Shaping a minibinder for a Flavobacterium plasmid stabilization protein

The binder covers a mostly helical surface of this plasmid stabilization protein, along with the edge of a neighbouring strand. The surface mixes acidic, basic and nonpolar side chains.

Target sequence: MKYVVVWSAFSQEKLDEIFEYHKFKVSYKVAKQIITKLIKGANILETNPFAGPIELLLANRKEKYYYLVCGNYKVIYSVDSTNKQVKIADVFDTRQNPTKMGK

Starting binder, 83 residues: QKRTLGERLLIYAEDPGIFDVEVIRGVINSVLAQPDEITPREKKHLLAALKILLKRAAKKGDPEAKEAYKFIKAAIKELEALQ

All structures and outcomes here come from computer prediction, and none has been measured. Each mutant carries one replacement and is compared with the parent sequence, meaning the best design so far.

Problem: How does the mutant with G to Y at position 26 stack up against the parent sequence?

Solution: It is roughly level in predicted binding and is not kept. G26, in the binder's second helix, only grazes target V5 and N43. Tyrosine reaches target W7, Q12, L15 and I39, but binder L5 loses its hold on W7 and Q12. Among several shifts, these gains and losses may cancel.

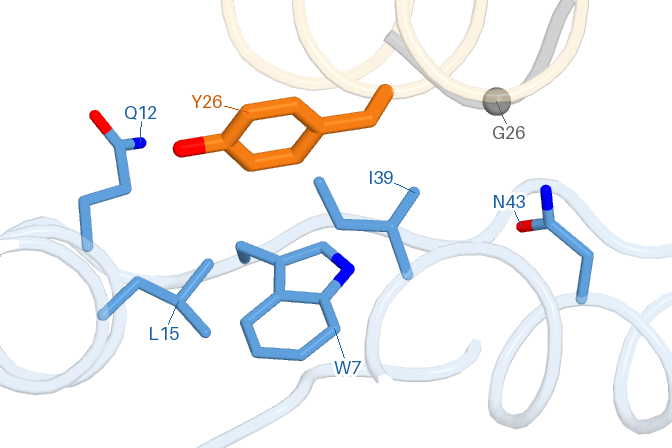
G to Y at position 26, with the old side chain gray, the new one orange, and target W7, Q12, L15, I39 and N43 blue. Throughout, dashed lines are the polar contacts of just the one model drawn; the text follows the consensus of the predictions, so the two can differ.

Problem: Is S to A at position 30 good or bad for binding?

Solution: Very bad, the prediction says. S30, also in the second helix, hydrogen bonds to the backbone of target W7 in the strand. Alanine lacks the hydroxyl for that bond, a likely reason the mutant cannot be placed reliably on the target.

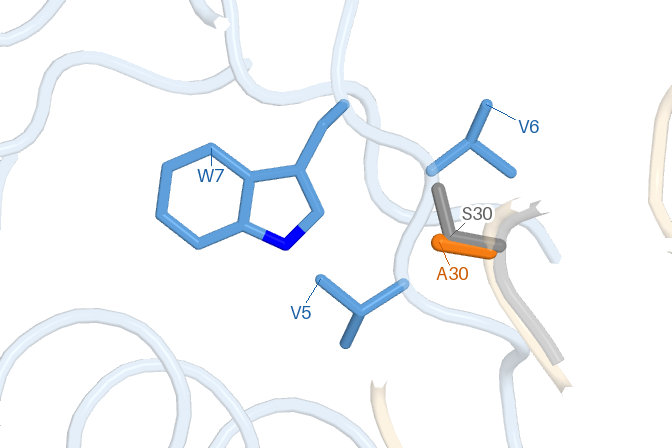
S to A at position 30, laid onto the parent's pose beside target V5, V6 and W7.

Problem: Would V to K at position 23 be worth keeping?

Solution: No, predicted binding declines sharply. V23, in the second helix, rests against target T36 and K40. Lysine would put a long, positive side chain beside K40, which probably suits neither the space nor the charge. No dependable complex emerges.

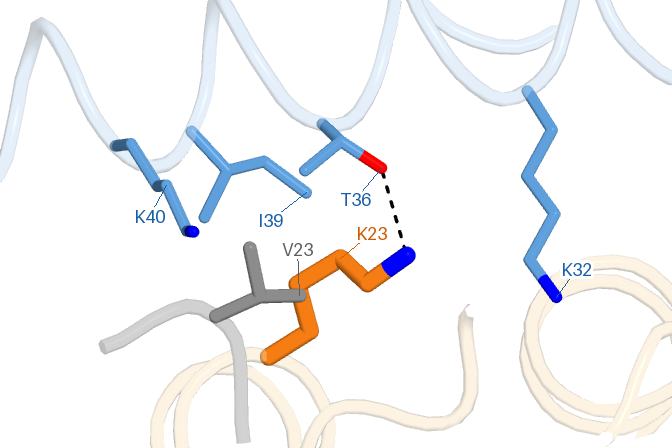
V to K at position 23, near target K32, T36, I39 and K40.

Problem: Does S to I at position 30 give better affinity than the parent sequence has?

Solution: No, predicted affinity is far poorer, and the binding arrangement becomes uncertain. Isoleucine, like alanine, cannot make the serine's bond to the backbone of target W7. Since small and large nonpolar replacements both fare badly, the hydroxyl appears to be what matters.

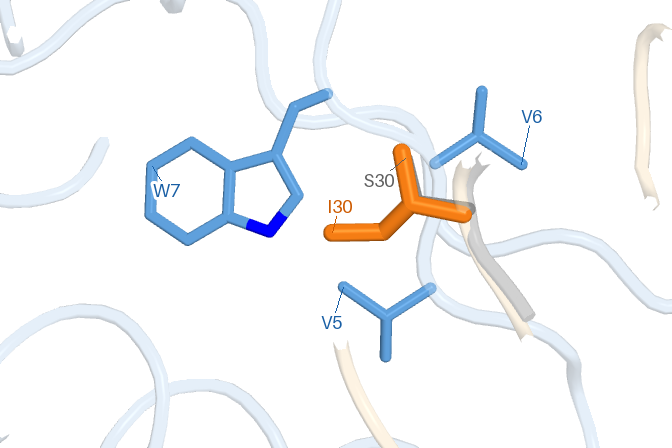
S to I at position 30, laid onto the parent's pose beside target V5, V6 and W7.

Problem: Where does D to Q at position 15 stand against the parent sequence?

Solution: Far behind it in modelled binding. D15, in the loop after the binder's first helix, forms a salt bridge with target K32. Glutamine is polar but uncharged, and losing that attraction may explain why the model finds no convincing placement.

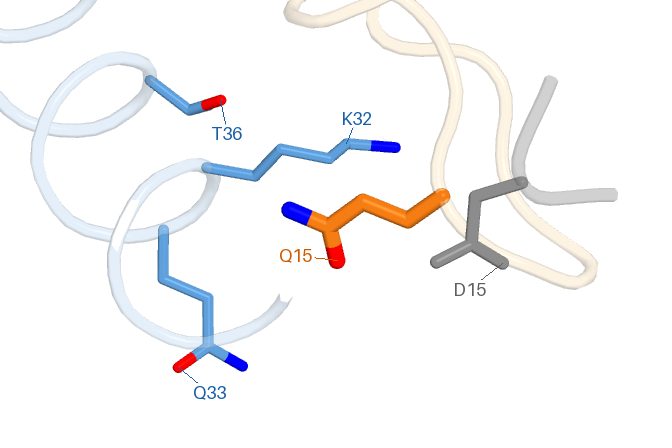
D to Q at position 15, near target K32, Q33 and T36.

Problem: Good or bad for binding: I to S at position 11?

Solution: Neither, as computed, so the parent sequence stays. I11, in the first helix, leans on target Y28. Serine hydrogen bonds to Y28 instead, and a backbone hydrogen bond links this position to target K32. Polar contacts seem to make up for the lost nonpolar one.

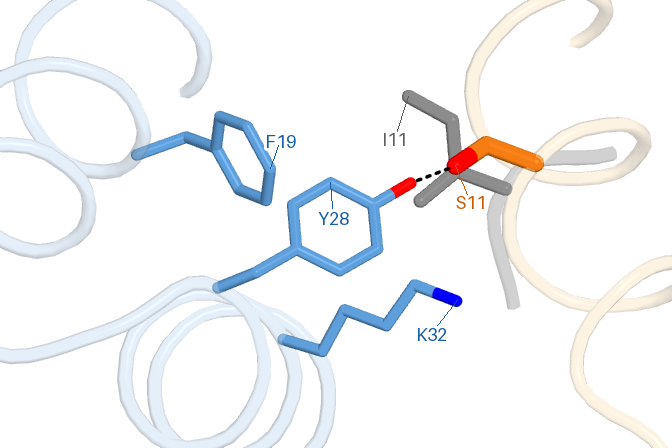
I to S at position 11, near target F19, Y28 and K32.

Problem: If V to I at position 23 were adopted, would it be worth keeping?

Solution: No, binding is expected to decline, though less than with lysine. Isoleucine keeps valine's branched, nonpolar character and adds one carbon, yet its complex is not predicted with confidence. The space against target T36 and K40 may be too snug for anything larger.

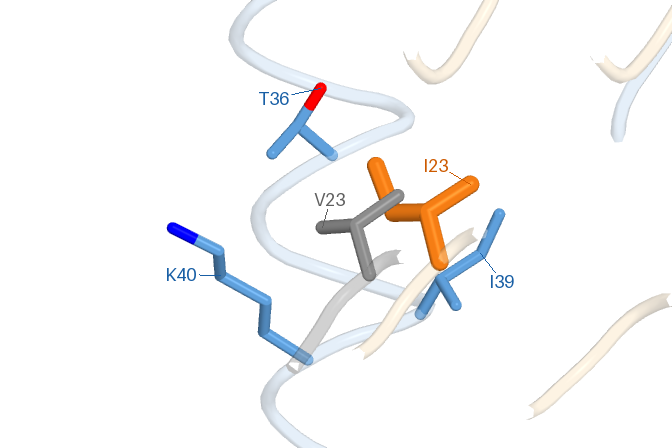
V to I at position 23, near target T36, I39 and K40.

Problem: Does Y to R at position 12 improve affinity?

Solution: No, computed affinity is much poorer. Y12, in the first helix, only brushes target T36, so that contact explains little. Arginine might be unwelcome near the positive K32 and nonpolar I35 of the target, but the mutant yields no trustworthy structure to check.

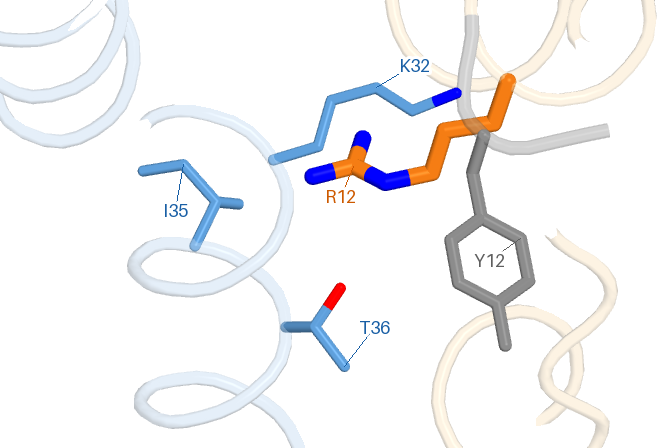
Y to R at position 12, near target K32, I35 and T36.

Problem: How does V to N at position 23 compare with the parent sequence?

Solution: It falls far behind in predicted binding, with no settled position on the target. Asparagine is close to valine in size but brings a polar amide against target T36 and K40. Taken together, the replacements here suggest a need for both compactness and nonpolar character.

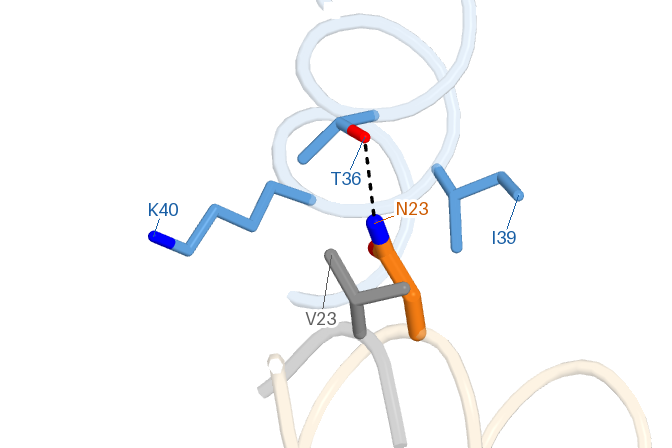
V to N at position 23, near target T36, I39 and K40.

Problem: Is L to F at position 46 good or bad for binding?

Solution: Good, by prediction, and the mutant becomes the parent sequence. Position 46 lies in the binder's third helix, and neither side chain holds a lasting contact with the target. Elsewhere, binder R8 gains a hydrogen bond to target Q12 and binder Y12 meets target I35, while binder L5 leaves W7 and Q12. The larger ring may adjust how the binder's helices sit together, but no direct contact explains the gain.

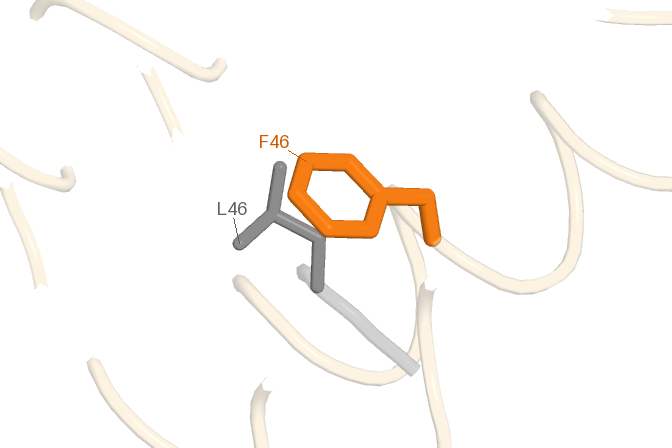
L to F at position 46, with no target residue close enough to be drawn.

Problem: Would D to H at position 15 be worth adopting?

Solution: No, modelled binding drops steeply and the placement becomes unreliable. In the current parent sequence D15 only skims target K32, so a broken salt bridge cannot be the whole story. Still, histidine and glutamine both remove a negative charge, suggesting that it helps near K32 even without close pairing.

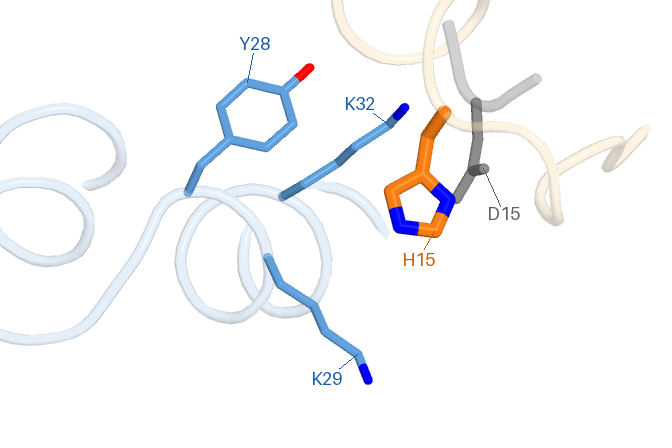
D to H at position 15, near target Y28, K29 and K32.

Problem: Does Y to L at position 12 give the binder better affinity?

Solution: Yes, predicted affinity is far better, and this replacement is carried forward too. In the parent sequence, Y12 now hydrogen bonds to target D16 and lies against I35 and I39. Leucine gives these up and rests against target K32. Meanwhile binder L5 regains target W7, binder K2 gains a salt bridge with E17, and binder R3 loses its bridge with D16. A smaller, uncharged side chain may let the first helix seat better, which would also fit arginine's poor result.

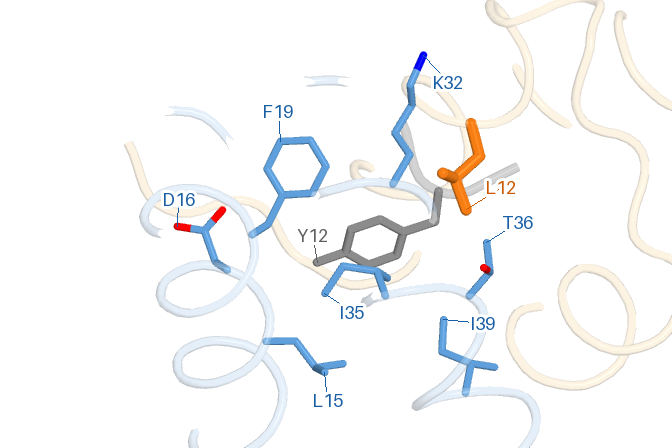
Y to L at position 12, among target D16, K32, I35, I39 and their neighbours.

Problem: How does I to D at position 18 measure up to the parent sequence?

Solution: It is behind in computed binding. I18, in the same binder loop as D15, lies along target K32. Aspartate forms a salt bridge with that lysine, and further bridges appear at binder K2 and R3, but binder I11 loses contact with K32. Nonpolar cover for the lysine's carbon chain may be worth more than another charge partner.

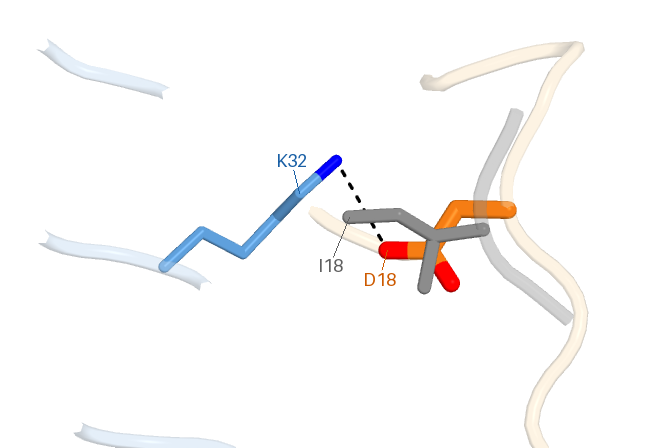
I to D at position 18, beside target K32.

Problem: Good or bad for binding: K to M at position 2?

Solution: Very bad, according to the model. Binder K2, in the opening loop, touches target E13 and D16 and forms a salt bridge with E17. Methionine keeps only the E13 contact. Binder I11 and L12 also come away from target K32, and new contacts with the target's strand do not compensate. The positive charge probably anchors this end to the acidic patch.

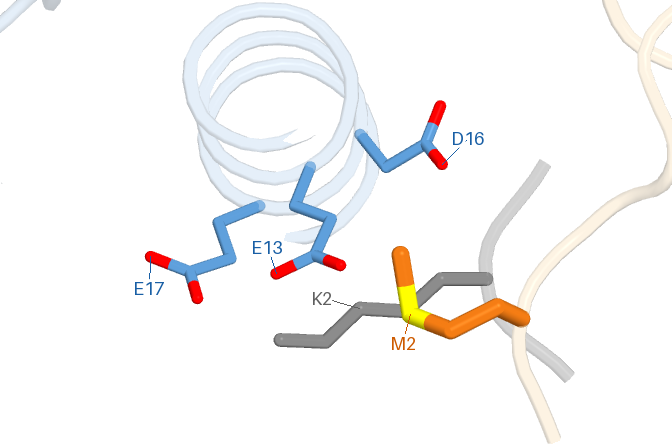
K to M at position 2, near target E13, D16 and E17.

Problem: If K to E at position 2 were adopted, would binding benefit?

Solution: No, it is predicted to decline greatly. Glutamate likewise keeps only the contact with target E13, and it sets a negative charge among acidic residues. Binder R3 gains salt bridges with target D16 and E20, apparently without making up for the missing lysine.

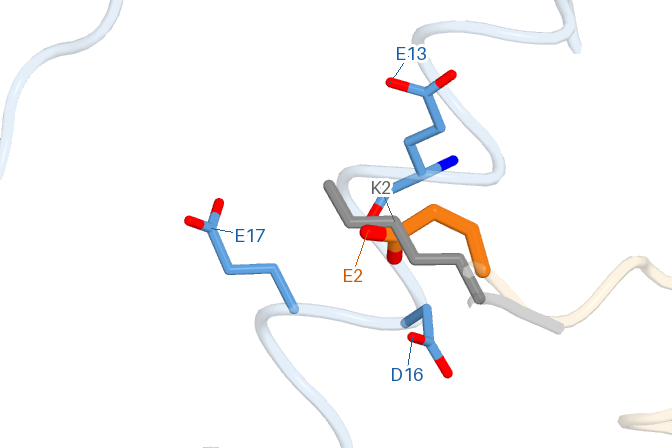
K to E at position 2, near target E13, D16 and E17.

Problem: Does R to L at position 8 give better affinity than the parent sequence has?

Solution: Yes, expected affinity is better, and the replacement is kept. R8, in the first helix, forms a salt bridge with target D16 and touches F19. Leucine nestles against target L15 and F19, while binder R3 takes up salt bridges with D16 and E20. The likely benefit is a nonpolar match for L15 and F19, with the nearby acids still paired.

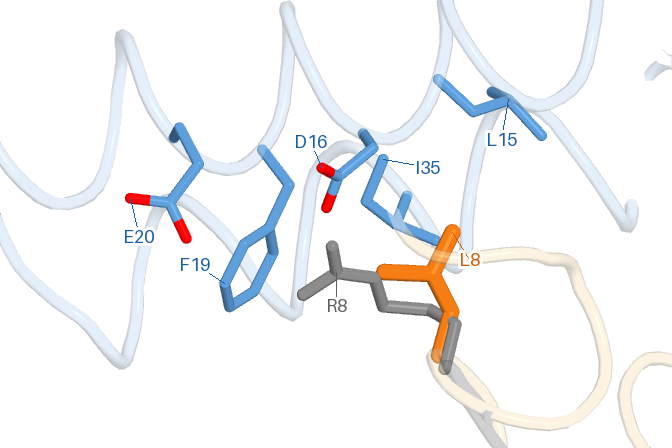
R to L at position 8, near target L15, D16, F19, E20 and I35.

The best design overall combines L to F at position 46, Y to L at position 12 and R to L at position 8. Its predicted binding is far better than the starting binder's, and its interface is modelled with confidence.

Final binder: QKRTLGELLLILAEDPGIFDVEVIRGVINSVLAQPDEITPREKKHFLAALKILLKRAAKKGDPEAKEAYKFIKAAIKELEALQ

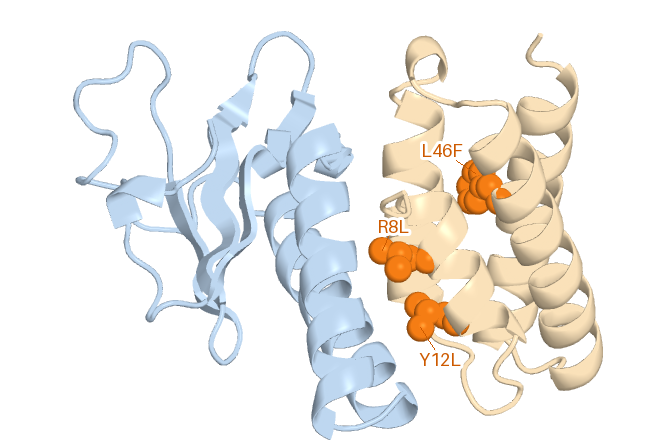
The final complex, with the target pale blue, the binder pale orange and side chains that differ from the start as orange spheres.

For this target, the predictions favor positive residues at the binder's start: K2 facing target E13 and E17, and R3, never replaced here, facing D16 and E20. In the first helix they favor leucine at position 8, against target L15 and F19, and at position 12, against K32. That target lysine appears best served by the binder's negative D15 together with its nonpolar I18. The second helix needs compact, nonpolar V23 against target T36, I39 and K40, and the hydroxyl of S30 for the backbone of W7. Phenylalanine is favored at binder position 46, away from the interface, while positions 11 and 26 tolerate the replacements tried.

The predictions argue against removing the charge at binder position 2 or 15, removing the hydroxyl at 30, placing arginine at 12 or aspartate at 18, and making 23 larger or more polar. An added contact or salt bridge is not enough by itself, so judge each replacement by what the whole interface gains and loses.